# Mutating a minibinder against an SMP-30/gluconolactonase/LRE family protein

The target is an SMP-30/gluconolactonase/LRE family protein from Actinomycetes.

Target sequence: MKIWHSRPTLLDHPPLLLAEGPCWDAATGTLSLVGIDDALFGTVRDGGEVSFAPVPDFLGCAVPWQDGLWLGAYGSTVAALGPAGPLGTFAELPLDAAQFRANDGACDPAGRFWVGTLARTSPAGRGALWAVLPDGSVHRALDGLAIPNGLGWSPDGTVMYVTDSLAGTITGYEFDPGSTGLGEVRSVIRVDPALGAPDGLAVDATGQLWTAVWDGGAVLRHTPEGALSGVLEFPVSRPTSCAFTGPGLNELVVTSASVALPAEELARSPLAGRTFRLTTDVQGLPVTRFAAPVPASAAPVHTAPALADGAQR

Starting minibinder sequence: MEDFDGLYISKIKYLRNKEKNKDYEDLDYEEFRKKFIKEAKKILKKKGIKTKEDAAAFLVYDL

A model of the two together, with the target as the first chain:
């Protein structure tokens, strides 16, 4: 089992209630993240200050779509986001936003958007996993979850990993990019409750799974077979998610939460809600962009297409 | 100097120390955390560490 001792640096943003969903878009060198309870969309380039824009509800996640454009899920709405916030609705999840909300999400290797939803109160058995296709259609892939969270795919794209934070599991399903249904369960990783609750997930180029553990103060690494193979510790109780970043995909960004900490712990936790960055000795996998054409009404002005290299008129 | 008594220690550091060290064997997490910080304060003072941020990093990465 590997234990990392590298000191991380901090991203330049104020503490968030629930920093989540870090995502690196290699095409633009842009890192995005969300503040879920904060209702904020954050972007940063080249190690600068994170710029935030408000959204209308709890923002569960955002994934890259095109240059300067993301697909985000807030409340029950799946929407185009620019750096200044929402640009228009793409799809609606068939849920009552007063009772349910989007949580973590990611694009699969075929560019389809997957997002988990949870009940805002009493979540056990009421969570679901959805596929949102480039044509705007919405498909329910799983029912009966509690708190669906981190998603990832094996390097060859044949397994999809789905985290349920309340169940304490990361479940690997056979994955077919030609179907919105998941295949048979191939694996179940059970995170020891004494180590914390699994939250956000990233898969590295060797196929190992990196999961932030809420109330565990760490990112854990497991083999696909479920063996604990590594630990990164943090000076906060609630790491929330992680993503591989940088031109070599050899940096890891780890978000954290300050929300709902007991007042005594919050007063003494100077780094709660901050975001950490460190260099790793392994490579991550590149993020796949959402594969839909951009509607003209949703395109940001500064993302108007430049002519492609060798563009033909 | 800032007060370091409330700083967070990871569950993994607790479980590993509980397994390896008889002085921690019978402590619950909160008892361990308080004792660990109390012992670390001597080292923090010797190293001239003055802020909670620097102390939090030292406790995780250097101990």
């Amino acid at each position: 089992m590997k234990i990392w001792h590298s000191r991380p640096t901090l991203l330049d943003h104020p503490p968030l209630l629930l920093a989540e969903g870090p995502c690196w878009d290699a095409a633009t060198g842009t890192l995005s993240l969300v503040g879920i309870d904060d209702a904020l969309f954050g972007t940063v380039r080249d190690g600068g200050e994170v710029s935030f824009a408000p959204v209308p509800d709890f923002l569960g996640c955002a994934v890259p779509w095109q240059d300067g454009l993301w697909l985000g899920a807030y409340g029950s709405t799946v929407a185009a986001l620019g750096p200044a916030g929402p640009l228009g609705t793409f799809a609606e999840l068939p849920l009552d936003a007063a009772q349910f909300r989007a949580n973590d999400g990611a694009c699969d290797p075929a560019g389809r958007f997957w997002v988990g939803t949870l009940a805002r109160t009493s979540p056990a058995g009421r969570g679901a996993l959805w596929a949102v296709l480039p044509d705007g259609s919405v498909h329910r892939a799983l029912d009966g979850l509690a708190i669906p969270n981190g998603l990832g795919w094996s390097p060859d794209g044949t397994v999809m990993y789905v985290t349920d934070s309340l169940a304490g599991t990361i479940t690997g399903y056979e994955f077919d990019p030609g179907s919105t249904g998941l295949g048979e369960v191939r694996s179940v990783i059970r995170v020891d409750p004494a180590l914390g609750a699994p939250d956000g997930l990233a898969v590295d180029a060797t196929g190992q799974l990196w999961t932030a553990v809420w109330d565990g103060g760490a990112v854990l690494r497991h083999t696909p077979e479920g063996a604990l193979s590594g630990v990164l510790e943090f000076p906060v109780s609630r790491p929330t998610s992680c993503a591989f970043t940088g031109p070599g995909l050899n940096e890891l960004v780890v978000t954290s939460a300050s929300v709902a900490l007991p007042a005594e712990e919050l007063a003494r936790s100077p780094l709660a809600g901050r975001t950490f960055r460190l260099t790793t000795d392994v490579q991550g996998l590149p993020v796949t962009r959402f594969a839909a054409p951009v509607p003209a009404s949703a395109a940001p002005v500064h993302t108007a297409p430049a002519l492609a290299d060798g563009a033909q008129r | 100097m800032e007060d370091f008594d409330g700083l967070y220690i990871s569950k993994i550091k607790y479980l590993r120390n509980k397994e390896k060290n008889k002085d921690y064997e019978d402590l619950d997490y909160e008892e361990f955390r308080k004792k660990f910080i109390k012992e670390a304060k001597k080292i923090l003072k010797k190293k001239g560490i003055k802020t909670k941020e620097d102390a939090a990093a030292f406790l995780v990465y250097d101990l």

All structures and binding effects described here are computed predictions, not measurements.

## The binder's contacts around target Glu233 and Gly217

The first variant combines K13F and V60I. The binder's Lys13, in helix 1, rests against target Glu233, while its Val60, in helix 3, lies along target Glu233, Phe234 and Pro235. What follows for predicted binding is no net effect. Ile60 keeps the same neighbours, Phe13 only grazes Glu233, and binder Arg16 gains a salt bridge to that glutamate, which may offset the lost lysine contact. The starting design remains the parent, the best design so far on which each new variant is built.

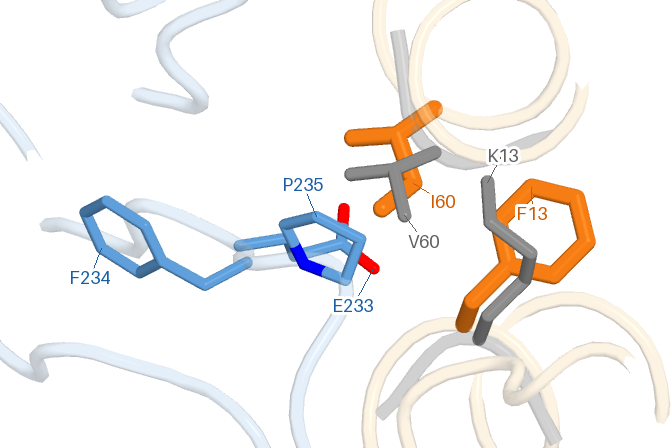
K13F and V60I beside target Glu233, Phe234 and Pro235, with old side chains in gray, new ones in orange and target residues in blue. In every panel, a dashed line is a polar contact in that particular model; the text counts only contacts that most of the models share.

Y8F removes the hydroxyl from a binder loop tyrosine that touches target Gly217, Val236 and Ser237 and hydrogen-bonds to the Gly217 backbone. When binding is modelled, the result is roughly parity with the parent. Phe8 loses the hydrogen bond but keeps the packing, suggesting that the ring matters more than the hydroxyl. The mutation is not carried forward.

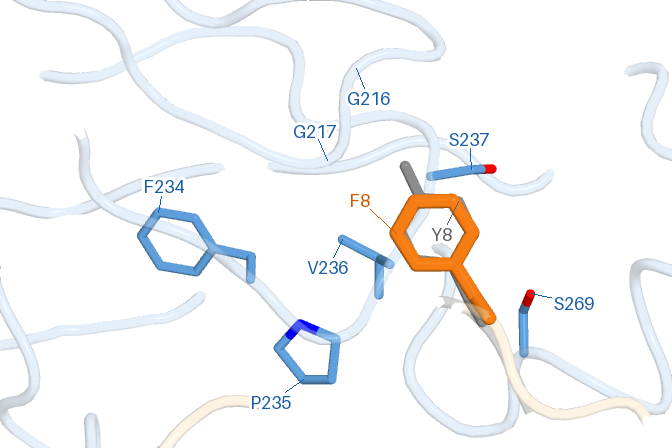
Y8F among target Gly216, Gly217, Phe234, Pro235, Val236, Ser237 and Ser269.

D5N neutralizes a binder loop aspartate that has no stable contact with the target. The calculation suggests essentially unchanged binding. Asn5 finds no lasting partner either, so this charge probably matters little to the interface. The parent keeps Asp5.

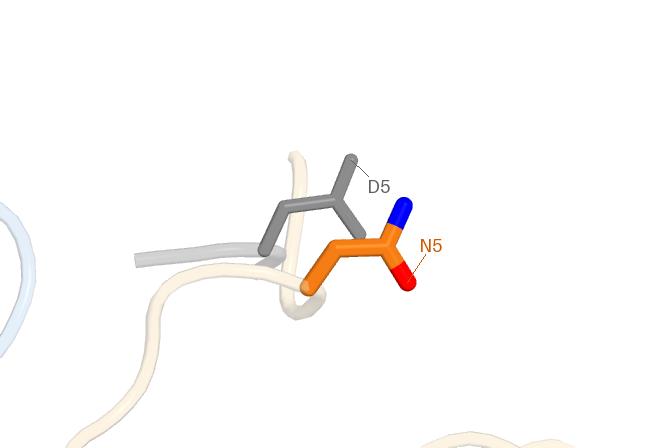
D5N, with no target residue near enough to be drawn.

## The start of binder helix 1

K11N puts a short, neutral amide in place of a helix 1 lysine that hydrogen-bonds to the backbone of target Asp215. This variant is predicted to leave the binder better able to bind. Asn11 bonds instead to the backbone of target Ala194. A shorter side chain has less freedom to lose when it is held in place, which may explain the advantage. The variant becomes the parent.

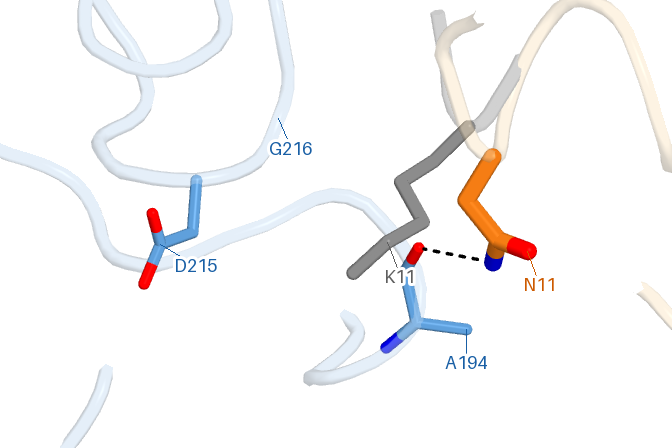
K11N near target Ala194, Asp215 and Gly216.

S10Q and L15S come together. Binder Ser10, in the loop before helix 1, hydrogen-bonds to target Glu233, while Leu15, within the helix, has no consistent target contact. The computed verdict is a large loss. The variant cannot be placed reliably on the target, so its contacts are unknown. Glutamine may be too long for the serine's site, or losing leucine may destabilize the helix, but the pair does not separate these possibilities. Both are dropped.

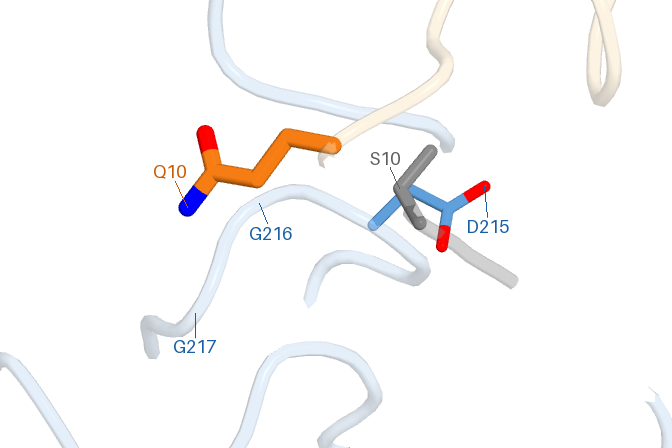
S10Q near target Asp215, Gly216 and Gly217, with the old binder laid onto the new pose.

## Binder helices 3 and 1 along the target surface

Y61G removes the side chain of binder Tyr61, which reaches from helix 3 to target Arg7, Pro8 and Pro235. What follows for predicted binding is impairment. No trustworthy bound arrangement emerges. Plausible causes are the missing ring and glycine's tendency to loosen helices. The parent is retained.

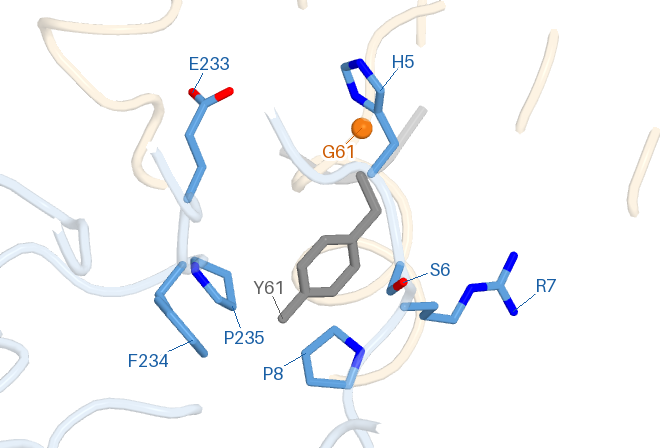
Y61G with target His5, Ser6, Arg7, Pro8, Glu233, Phe234 and Pro235.

Y61L replaces the same tyrosine, against the same arginine and prolines, with a branched hydrophobic side chain. Modelled binding shows a loss relative to the parent, and again the placement is uncertain. Leucine suits helices well, so a loosened helix is unlikely to explain both results. More likely this patch prefers a flat aromatic ring, a common partner for proline. Tyr61 stays.

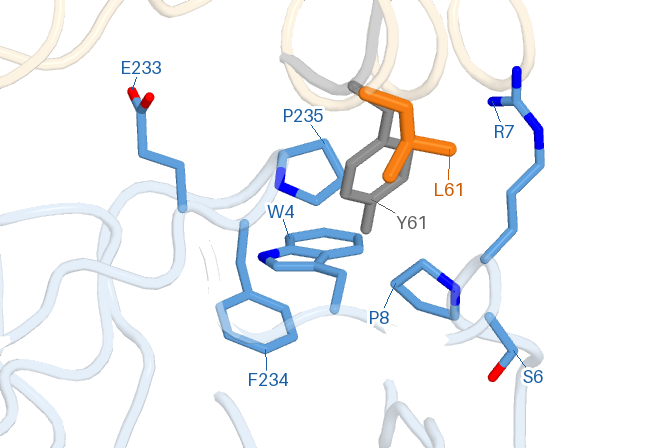
Y61L with target Trp4, Ser6, Arg7, Pro8, Glu233, Phe234 and Pro235.

The next variant pairs I12F in helix 1 with A57Y in helix 3. Binder Ile12 sits against target Leu195, Val231 and Glu233, whereas binder Ala57 scarcely reaches target Arg7 and Pro235. The calculation suggests far better binding.

Phe12 keeps the isoleucine's partners and extends to target Ala218 and Leu220. Tyr57 lies against target Arg7, Pro8, Pro235 and Leu271 and hydrogen-bonds to the Pro8 backbone. One helical turn away, binder Tyr61 picks up contact with target His5 and a hydrogen bond to the Glu233 backbone. Both new rings appear to cover largely nonpolar surface that the smaller residues leave open, though neither can be credited alone. This variant becomes the parent.

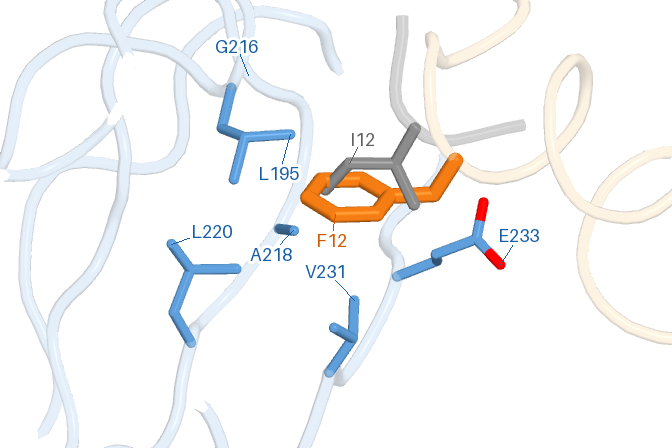
I12F among target Leu195, Gly216, Ala218, Leu220, Val231 and Glu233.

K13L is now combined with V60I. In this parent, binder Lys13 only brushes target Glu233, and binder Val60 meets target Glu233, Phe234 and Pro235. The variant is expected to leave the binder less able to bind. Leu13 also makes only marginal contact, Ile60 no longer rests on Glu233, and binder Tyr8 loses its hydrogen bond to target Gly217. V60I also appears in the earlier neutral pair, which casts some suspicion on leucine, but the parents differ. Neither mutation is kept.

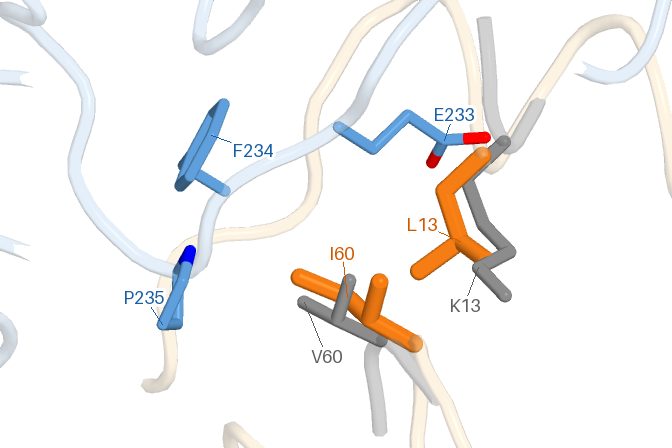
K13L and V60I beside target Glu233, Phe234 and Pro235.

## The target loops around Pro270 and Pro235

L7E introduces a negative charge in the binder loop, where Leu7 leans on target Pro270. The predicted verdict is a large loss. Glu7 gives up the proline contact and only grazes target Arg268, and the bond from binder Tyr8 to target Gly217 disappears. The likely lesson is that a nearby opposite charge does not guarantee a salt bridge to repay lost hydrophobic packing. Leu7 stays.

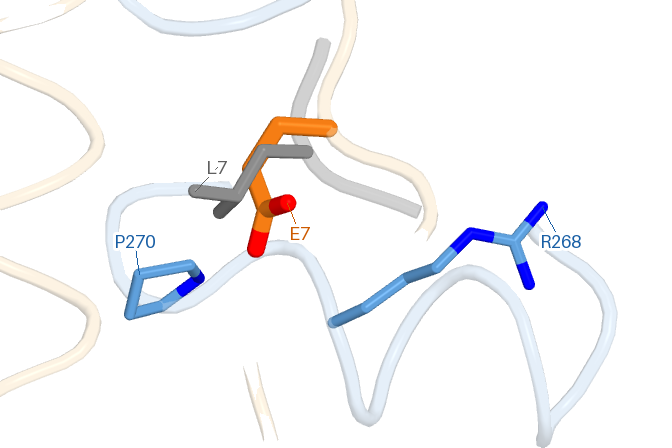
L7E near target Arg268 and Pro270.

The binder is next changed by D5E and A56F. Its Asp5 has no stable target contact, and its Ala56, in helix 3, touches target Pro270. What follows for predicted binding is severe impairment.

Glu5 remains unengaged, while Phe56 settles on target Glu233, Phe234 and Pro235. Other contacts shift: binder Tyr8, Ser10 and Asn11 gain interactions with target Pro235, Glu233 and Asp215, respectively, while binder Tyr8 loses its Gly217 hydrogen bond, Phe12 leaves Glu233 and Lys52 leaves Pro270. Since position 5 tolerates asparagine, the bulky ring is the likelier cause, perhaps by reseating the binder, but it is not tested alone. The parent stands.

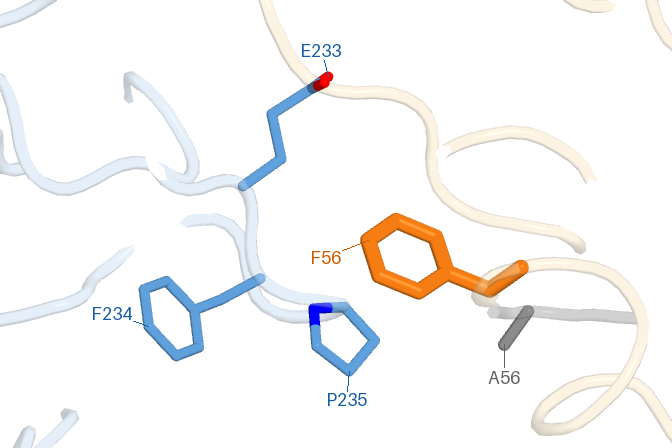
A56F beside target Glu233, Phe234 and Pro235, with the old binder laid onto the new pose.

L7W and V60M enlarge two binder residues: Leu7, on target Pro270, and Val60, on target Glu233, Phe234 and Pro235. When binding is modelled, the result is a large loss relative to the parent. Trp7 only skims target Arg268 and Pro270, while Met60 keeps the valine's partners. Binder Tyr57 loses touch with Pro235, and binder Tyr8 again loses its bond to Gly217. Either larger side chain could disturb the fit, although weakened Pro270 packing is a feature shared with L7E. Both are discarded.

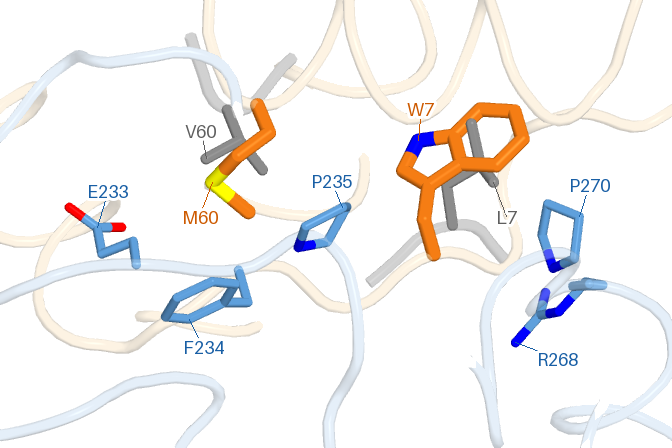
L7W and V60M with target Glu233, Phe234, Pro235, Arg268 and Pro270.

Y8F returns, this time with V60T. Binder Tyr8 contacts target Gly217, Val236 and Ser237 and bonds to the Gly217 backbone, and binder Val60 still lies along target Glu233 to Pro235. The calculation suggests better binding.

Phe8 keeps the ring's packing and adds target Arg268, including a hydrogen bond between their backbones. Thr60, close to valine in size but more polar, keeps the same neighbours. Binder Ser10 now nestles against Glu233, and binder Asn11 gains hydrogen bonds to the backbones of target Asp215 and Gly216. The loop and the start of helix 1 may therefore sit more snugly. Y8F alone is neutral in the starting design, so the gain could reflect threonine, the combination or the changed parent. Both mutations are carried forward.

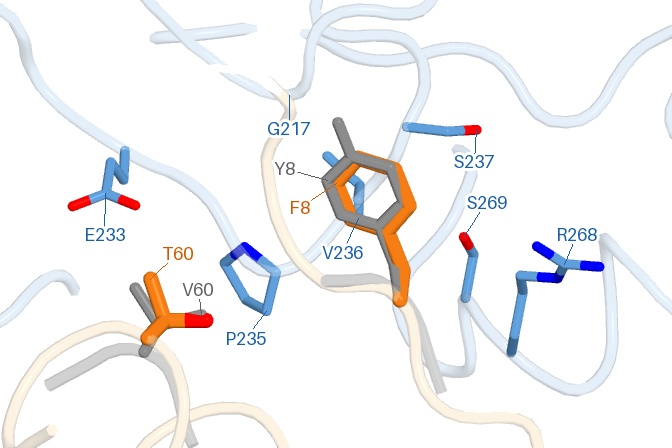
Y8F and V60T among target Gly217, Glu233, Pro235, Val236, Ser237, Arg268 and Ser269.

## Target Glu233 and the binder's C-terminus

K13L is paired with L63I. In the current parent, binder Lys13 lies against target Glu233 and forms a salt bridge with it, while the binder's terminal Leu63 has no lasting target contact. The variant is predicted to leave the binder far less able to bind.

Leu13 hardly reaches Glu233, and Ile63 remains unengaged. Binder Arg16 gains a salt bridge to Glu233 and binder Phe8 reaches target Pro235. However, binder Leu7 and Ser10 lose their packing on Pro270 and Glu233, respectively, and Asn11 loses its backbone bond to Gly216. Leucine cannot pair with a carboxylate and features in two losing variants, so it is the likelier cause. Still, it is never isolated, and the neutral K13F pair suggests that lysine is not essential in every parent. Neither mutation is kept.

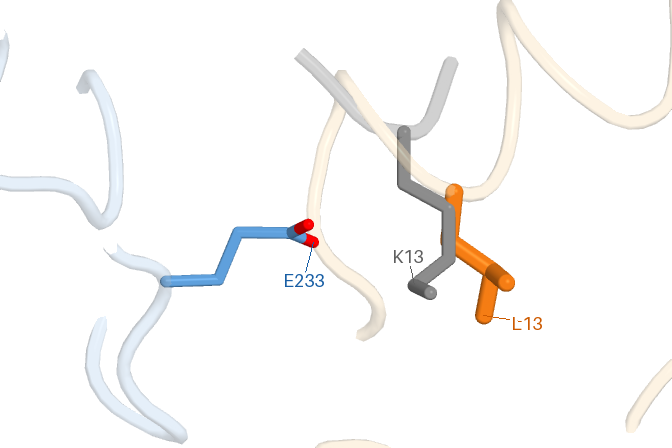
K13L beside target Glu233.

## The whole interface

The best design overall carries Y8F, K11N, I12F, A57Y and V60T. It is predicted to bind far better than the starting design, and its interface is modelled with confidence.

Final sequence: MEDFDGLFISNFKYLRNKEKNKDYEDLDYEEFRKKFIKEAKKILKKKGIKTKEDAAYFLTYDL

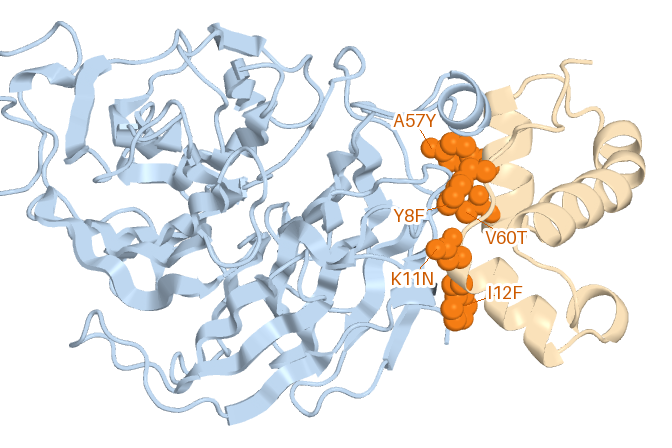
The final complex, with the target in pale blue, the binder in pale orange and side chains that differ from the start as orange spheres.

The predictions favor a binder that lays aromatic rings on the target's nonpolar patches. Binder Phe12 covers target Leu195 and Val231, binder Tyr57 and Tyr61 share target Pro8 and Pro235, and binder Phe8 lies across target Gly217, Val236 and Ser237 with no need for a hydroxyl. Leucine at binder position 7 suits target Pro270.

Around these, the predictions favor short polar residues on the binder: Asn11 for bonding to the target backbone, Ser10 for target Glu233, and a compact Thr60 beside target Glu233 to Pro235. Binder Lys13, Glu30 and Asp62 supply opposite charges for target Glu233, Arg268 and Arg7, respectively, although no variant tests the latter two pairs.

The clearest things to avoid are removing the ring at binder position 61 and placing glutamate at position 7. With less certainty, because the mutations come in pairs, the predictions also disfavor extra bulk at positions 7 and 56, methionine at 60, leucine at 13, and S10Q together with L15S.